The target is an NlpC/P60 domain-containing protein from Alphaproteobacteria.

Target sequence: MTLHDRIAAEALALVGAPFRLHGRSERTGLDCVGLGALALLRAGVPVHRLPAYRLRGTAPDHAVAALREAGLLPAAEPRPGDILLVRSGPMQLHLMIETSRGLVHAHAGLGRAVLMPPPSPWPLLGRWRCAPREEGS

Starting minibinder: MEDELVSISESSDAYEFKVLGKTITISKSLLEENEEEFFDKLEKELEKVPGIKIIDAVLQDDVILILFEADDGKQYEISKNIYRQYKV

Predicted structure:
């Protein structure tokens, strides 16, 4: 199983976890950032530190910087395990995870992580992918 | 409930946010016409409540969500599902 397949599988395993704005626990709740971070962590991607964040009012450049610091690289063609940065409102950002079964995200209205059919209902700002065994210098 | 720390209610024209004894009223039309100004106004009014620190505020999946910390060190979430032109 590739790293990408593991990330997608971990995201799918989190479907049903409760929603909580700024939540980082499957038990007590996750938001989109917590969901993405936990899926990465469980797949074996080192997510050592989450910066303080706000979903409303954060410039996309700050979100991109955080994704790059986590070791994710821009990607074009959809693959399982991709992290999608989307604009869920005029000044609001959201994250979704690509899987072969659809998009996983933390759904505030339903109060839980869900699997939904593609495409994203929100404009895509960028797609990010882990590089397996990437050795930077 | 006599000691309701946080809630959102609505009238025909406005949302009412009751937070630690203060009531903040913001028009529904403002949310629909200028979401950024709606949240800017809401956050400014909430920060006038002594001991509140806004952590985040979103409109996601037709839910208004506000996360804040009070001076007791605890975090509180206000949530309200809104129905724009959609009926179930």
């Amino acid at each position: 199983m590739t790293l990408h397949d593991r990330i997608a599988a971990e995201a799918l395993a989190l479907v049903g976890a409760p929603f909580r704005l700024h939540g980082r626990s499957e038990r007590t709740g996750l938001d989109c950032v917590g969901l993405g971070a936990l899926a990465l962590l469980r797949a074996g991607v080192p997510v050592h530190r989450l910066p303080a964040y706000r979903l409303r009012g954060t410039a996309p450049d700050h979100a991109v910087a955080a994704l790059r610091e986590a070791g994710l690289l821009p990607a074009a063609e959809p693959r399982p395990g991709d992290i999608l940065l989307v604009r869920s409102g005029p000044m609001q950002l959201h994250l979704m995870i690509e899987t072969s079964r659809g998009l996983v995200h933390a759904h505030a209205g339903l109060g839980r992580a869900v699997l939904m059919p593609p495409p994203s209902p929100w404009p895509l700002l960028g797609r990010w992918r882990c590089a397996p065994r990437e050795e930077g210098s | 409930m006599e000691d309701e720390l946080v809630s959102i209610s609505e009238s025909s024209d406005a949302y009412e946010f009751k937070v630690l004894g203060k009531t903040i009223t913001i028009s529904k039309s403002l949310l629909e016409e200028n979401e950024e100004e709606f949240f800017d106004k809401l956050e400014k009014e909430l920060e006038k409540v002594p001991g509140i620190k806004i952590i985040d505020a979103v409109l996601q999946d037709d839910v208004i969500l506000i996360l804040f910390e009070a001076d007791d060190g605890k975090q509180y979430e206000i949530s309200k599902n809104i129905y724009r032109q959609y009926k179930v």

All structures and binding effects here are computed rather than measured, and may be mistaken.

## Candidate 1: helix 2

The binder edits are Glu36 to Lys and Phe39 to His. Glu36 rests against target Met91, and Phe39 against target Arg56. Looking at this pair, the predicted binding verdict is strongly unfavorable. No reliable pose emerges. Added positive charge and a more polar ring may suit this arginine-bearing surface poorly. The starting design remains the baseline.

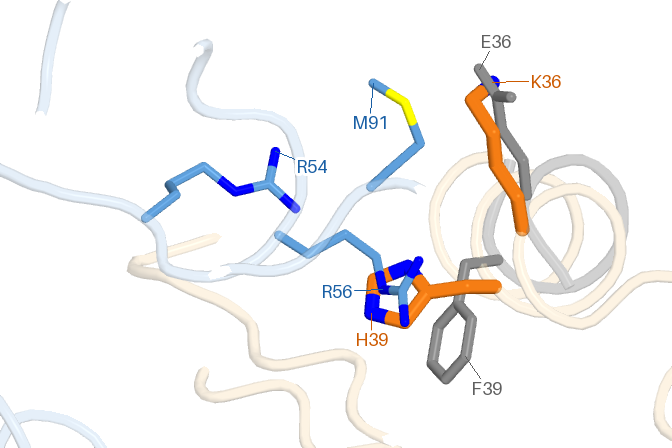
Glu36 to Lys and Phe39 to His, overlaid on the baseline pose near target Arg54, Arg56 and Met91 (old side chains gray, new orange, target blue). Dashes in these pictures mark polar contacts in a single prediction; the text goes by what most predictions agree on, which may be fewer bonds.

## Candidate 2: strand 4 and its loop

Ile55 goes to Val, Asp56 to Ala, Gln60 to Lys and Asp61 to Pro. The first two hydrogen-bond to the target backbone at Arg54 through Arg56, the others to target Ser88, Gln92 and Ala108. These edits on the target: probable severe impairment of modelled binding. The binder cannot be placed with confidence, plausibly because several hydrogen-bonding groups disappear together.

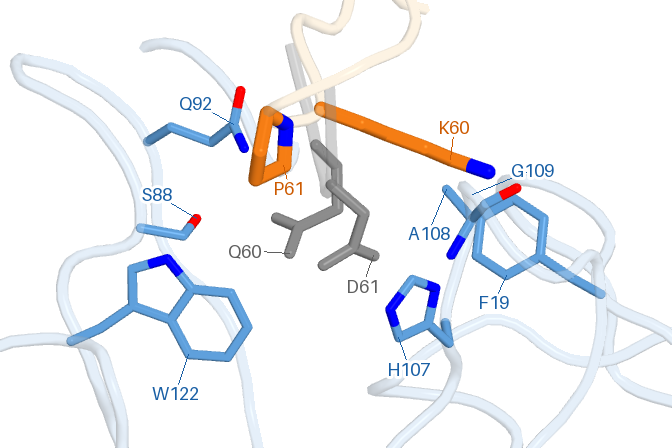
Gln60 to Lys and Asp61 to Pro, overlaid on the baseline pose near target Ser88, Gln92 and His107.

## Candidate 3: positions 57 and 66

Ala57, whose backbone bonds to target Arg56, goes to Ser, and Ile66, with no lasting target contact, to Val. Set against the baseline, this variant's predicted binding is superior. Ser57 only grazes target Arg54, Arg56 and Gln92, so the contacts do not explain the gain. Both edits carry forward.

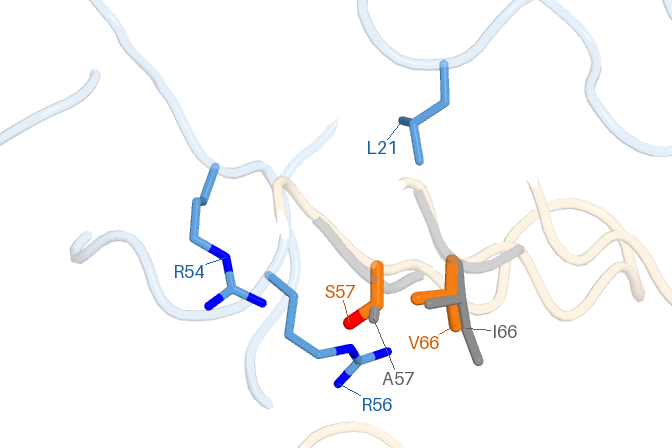
Ala57 to Ser and Ile66 to Val, with target Leu21, Arg54 and Arg56.

## Candidate 4: four acidic residues

Glu35 and Glu36 go to Trp, and Asp56 and Asp61 to Ile. The glutamates meet target Arg56 and Met91, while the aspartates hydrogen-bond to target backbone. For this set, the computed verdict is heavily unfavorable. There is no dependable pose, perhaps because hydrophobic side chains cannot replace the carboxylates' polar bonds.

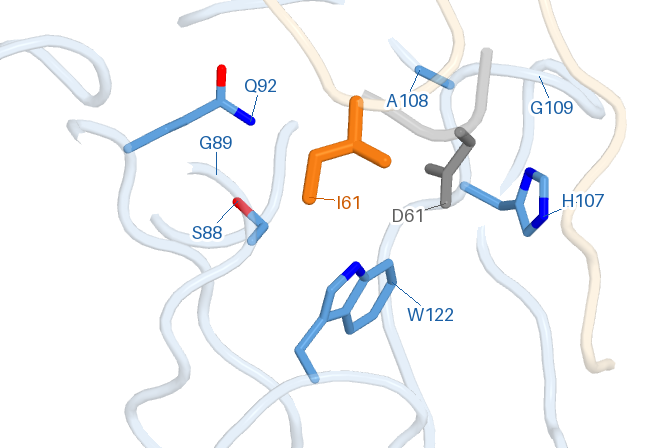
Asp61 to Ile, overlaid on the baseline pose near target His107, Ala108 and Trp122.

## Candidate 5: across three strands

Ile54 goes to Val, Val58 to Ile, Leu65 to Asp and Ser79 to Lys. Val58 sits against target Leu21, Leu55 and Gln92, and Leu65 against target Phe19; the others contribute little contact. This combination on the target: probable improvement in predicted binding.

Ile58 keeps valine's partners and, with its extra carbon, also reaches target Phe19. Asp65 lies against target Leu21, and Lys79 brushes target Phe19. Binder Gln60 trades its bond to target Gln92 for one to the backbone of target Ala106, while binder Asp61 loses its packing against target Ala108. Fuller hydrophobic packing at 58 may help, though no edit is isolated. All four join the baseline.

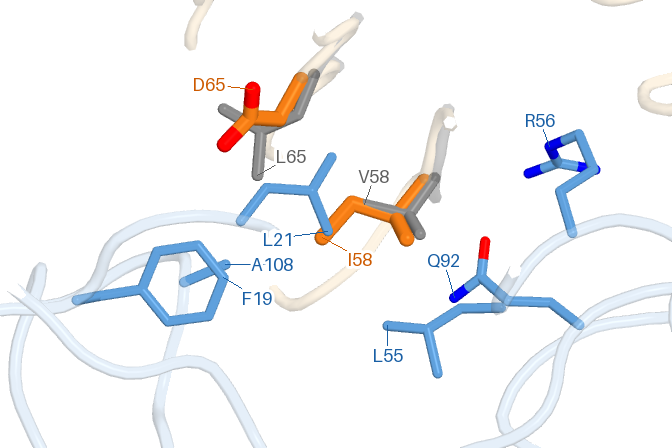
Val58 to Ile and Leu65 to Asp, with target Phe19, Leu21 and Leu55.

## Candidate 6: strand 4 and position 12

Ser12 goes to Glu, Val54 to Leu, Ser57 to Thr and Ile58 to Val. In this baseline Ser57 hydrogen-bonds to target Arg56 and Ile58 touches target Phe19; the others are peripheral. Compared with the baseline, modelled binding is far inferior. Val58 loses target Phe19, and Thr57 bonds to target Arg56 through its backbone. These changes may outweigh a salt bridge gained between binder Asp56 and target Arg54.

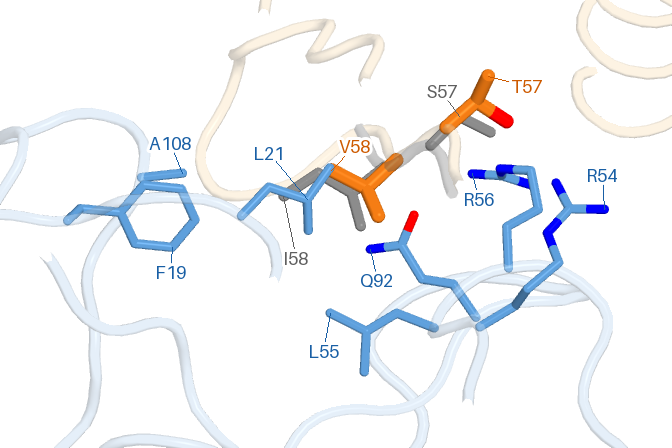
Ile58 to Val and Ser57 to Thr, with target Phe19, Leu55 and Arg56.

## Candidate 7: rings at 57 and 61

Glu35 goes to Gln, Ser57 to Trp, Asp61 to His and Glu77 to Ser. Glu35 and Ser57 hold target Arg56, Asp61 bonds to target His107, and Glu77 skims target Arg20. Looking at these edits, the predicted verdict is strongly unfavorable.

Trp57 leans on target Arg56, and His61 spreads across target His94, His105, His107 and Trp122. However, position 35 loses its salt bridge, and binder Asp56 its bonds to target backbone. Extra packing apparently cannot repay those losses.

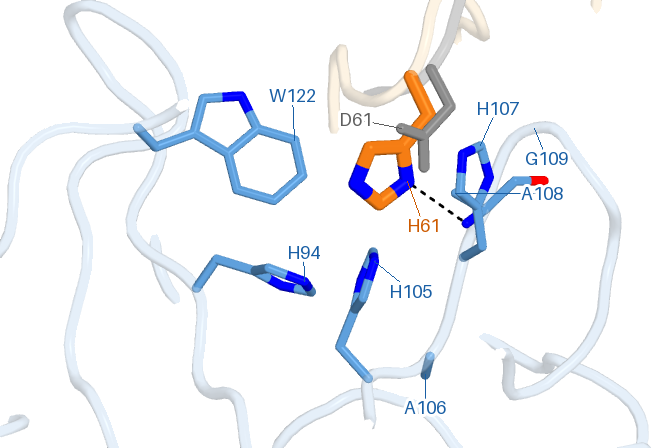
Asp61 to His, with target His94, His105, His107 and Trp122.

## Candidate 8: around Gln60

Ile55 goes to Val, Gln60 to Glu, Val63 to Asn and Lys79 to Thr. Ile55 touches target His22, Gln60 bonds to target His94 and Ala106, Val63 covers target Ala108, and Lys79 grazes target Phe19. These edits on the target: a large predicted impairment. No convincing complex forms. One possible cause is that glutamate cannot donate hydrogen bonds as glutamine does.

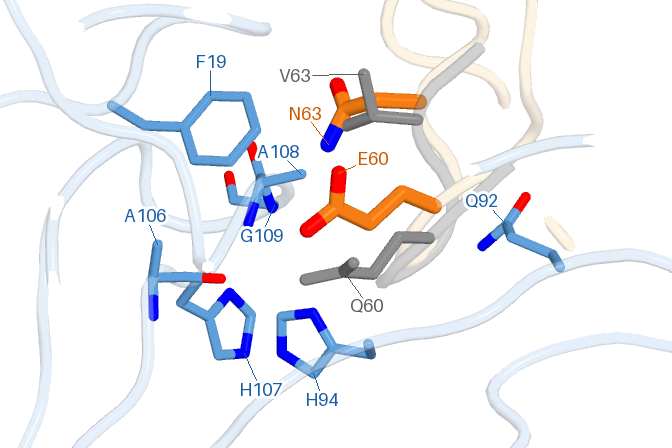
Gln60 to Glu and Val63 to Asn, overlaid on the baseline pose near target His94, Ala106 and Ala108.

## Candidate 9: two basic side chains

Ile55 goes to Lys and Asn81 to Arg. Ile55 rests on target His22 and bonds through its backbone to target Arg54; Asn81 has no regular target partner. Set against the baseline, predicted binding is essentially indistinguishable. Lys55 makes only glancing contacts, while Arg81 bonds to the backbone of target Gly109. The effects may be small or may cancel, and neither edit is kept.

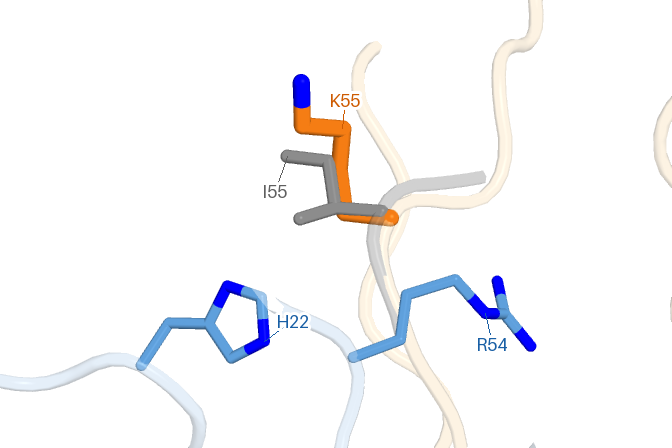
Ile55 to Lys, with target His22 and Arg54.

## Candidate 10: two reversions

Ser57, bonded to target Arg56, returns to Ala, and Ile58, which reaches target Phe19, to Val. For this pair, the computed binding verdict is unfavorable. Both of those contacts disappear, suggesting that at least one is useful.

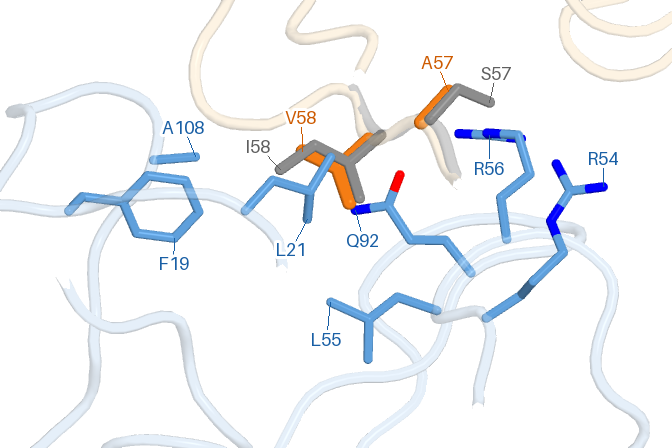
Ile58 to Val and Ser57 to Ala, with target Phe19, Leu21 and Arg56.

## Candidate 11: positions 55 and 83

Ile55, beside target His22, again goes to Lys, now with Tyr83 to His off the interface. This pair on the target: a probable wash in predicted binding. His83 makes no lasting contact and Lys55 only light ones, so isoleucine at 55 seems dispensable. The baseline stays.

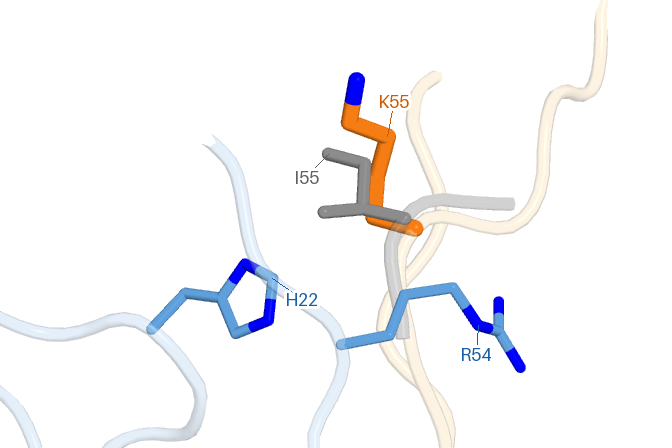
Ile55 to Lys, beside target His22 and Arg54.

## Candidate 12: moving the acids

Glu35 goes to Tyr, Ile55 and Ser57 to Asp, and Asp61 to Met. The first three engage target Arg54 or Arg56, and Asp61 bonds to target His107 and Ala108. Against the baseline, expected binding is far inferior, with no trustworthy pose. Acids added along the strand seemingly cannot substitute for those removed at 35 and 61.

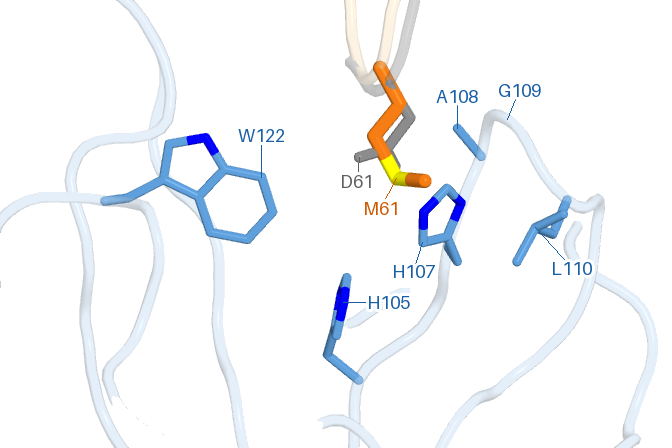
Asp61 to Met, overlaid on the baseline pose near target His107, Ala108 and Trp122.

## Candidate 13: side-chain length and branching

Asp56 goes to Glu, Ser57 to Lys, Ile58 to Leu and Asp61 to Glu. Their target partners include His22, Arg56, Leu55 and His107, respectively. Looking at these four, the predicted verdict is sharply unfavorable.

Glu56 loses the hydrogen bond to target His22, Lys57 puts positive charge near target Arg54, Leu58 misses target Leu55, and Glu61 makes none of aspartate's hydrogen bonds. Repulsion and altered geometry could both contribute.

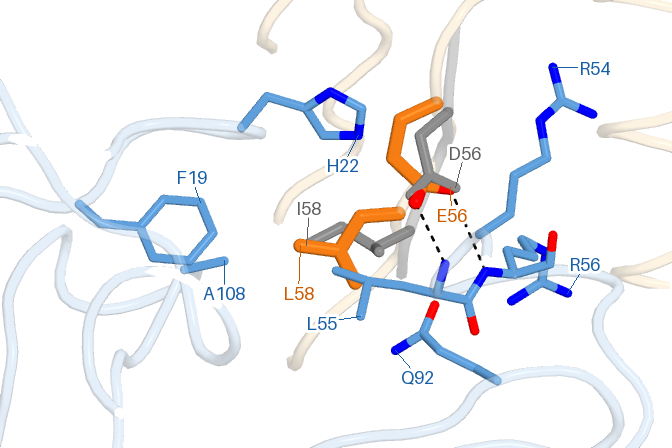
Asp56 to Glu and Ile58 to Leu, with target Phe19, His22 and Leu55.

## Candidate 14: Glu43 and three other acids

Glu43 goes to Arg, Asp56 and Asp65 to Glu, and Glu77 to Asp. Glu43 forms a salt bridge with target Arg54, and the others lie around target Leu21. These edits on the target: probable major impairment of computed binding. The pose is unresolved, but an arginine facing target Arg54 is a reasonable suspect.

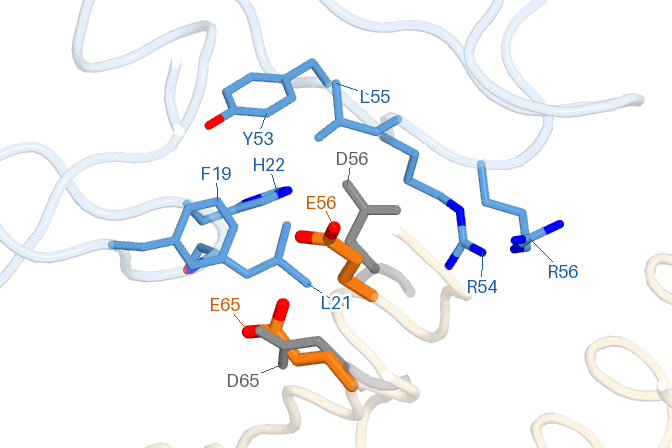
Asp56 to Glu and Asp65 to Glu, overlaid on the baseline pose near target Leu21, His22 and Arg54.

## Candidate 15: helix, strands and loop

Glu35 goes to Lys, Val54 to Gln, Asp61 to Glu and Gln75 to Asp. Glu35 pairs with target Arg56 and Asp61 with target His107; the others make marginal contact. Set against the baseline, predicted binding is much inferior. Lys35 disengages, Glu61 merely brushes target His107, and binder Gln60 shifts from target His94 and Ala106 toward target His107 and Ala108. Both polar sites appear disturbed.

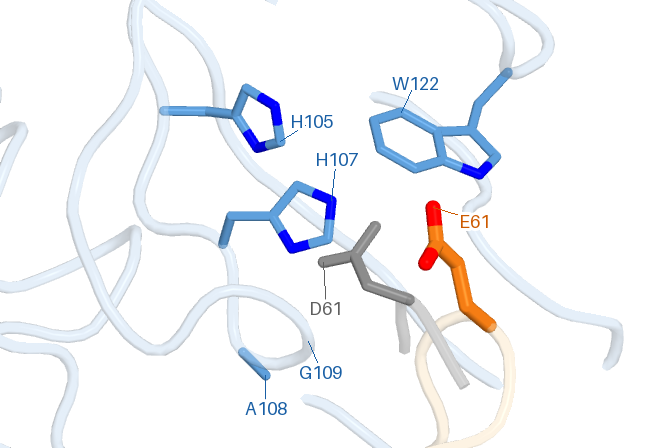
Asp61 to Glu, with target His107, Ala108 and Trp122.

## Candidate 16: positions 57, 60, 61 and 79

Ser57 goes to Asp, Gln60 to Met, Asp61 to Gly and Lys79 to Ile. The first three hydrogen-bond to target Arg56, His94 and His107, respectively, and Lys79 skims target Phe19. Here the predicted binding verdict is strongly unfavorable. No pose is well supported, possibly because the polar side chains at 60 and 61 are gone.

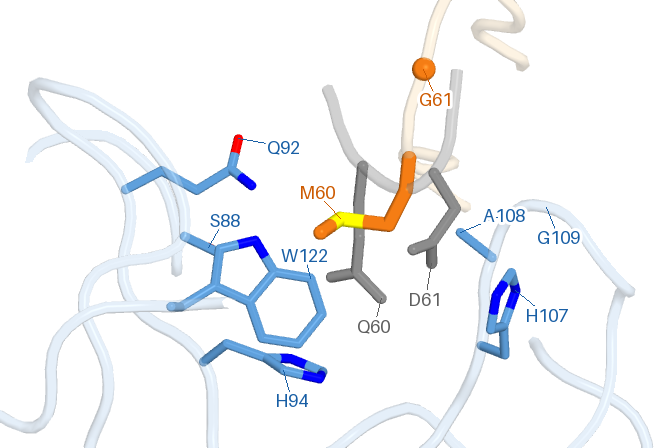
Gln60 to Met and Asp61 to Gly, overlaid on the baseline pose near target His94, His107 and Ala108.

## What the predictions favor

The best design is candidate 5, predicted to bind better than the start and modelled with a confident interface. It carries Ile54 to Val, Ala57 to Ser, Val58 to Ile, Leu65 to Asp, Ile66 to Val and Ser79 to Lys.

Final sequence: MEDELVSISESSDAYEFKVLGKTITISKSLLEENEEEFFDKLEKELEKVPGIKVIDSILQDDVIDVLFEADDGKQYEIKKNIYRQYKV

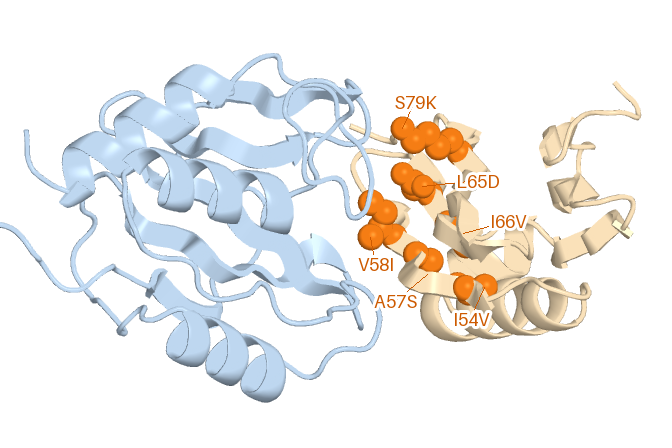
The final complex, with the target pale blue, the binder pale orange and side chains that differ from the start as orange spheres.

Because edits always come in groups, preferences at single positions are inferences. The predictions favor an interface built on binder strand 4 and its following loop. Short carboxylates at 56 and 61 bond to target histidines and backbone, and an amide at 60 meets target His94 and Ala106. Between them, position 57 suits a small residue such as serine, and 58 an isoleucine spanning target Phe19, Leu21 and Leu55. From binder helix 2, Glu35 and Glu43 pair with target Arg56 and Arg54, with the ring of binder Phe39 also lying against target Arg56.

Binder position 55 tolerates lysine, and 81 and 83 allow some change. The predictions argue against positive charge at 35, 43 or 57, bulk at 57, lengthening or removing the aspartates at 56 and 61, and trading well-placed hydrogen bonds for more hydrophobic surface.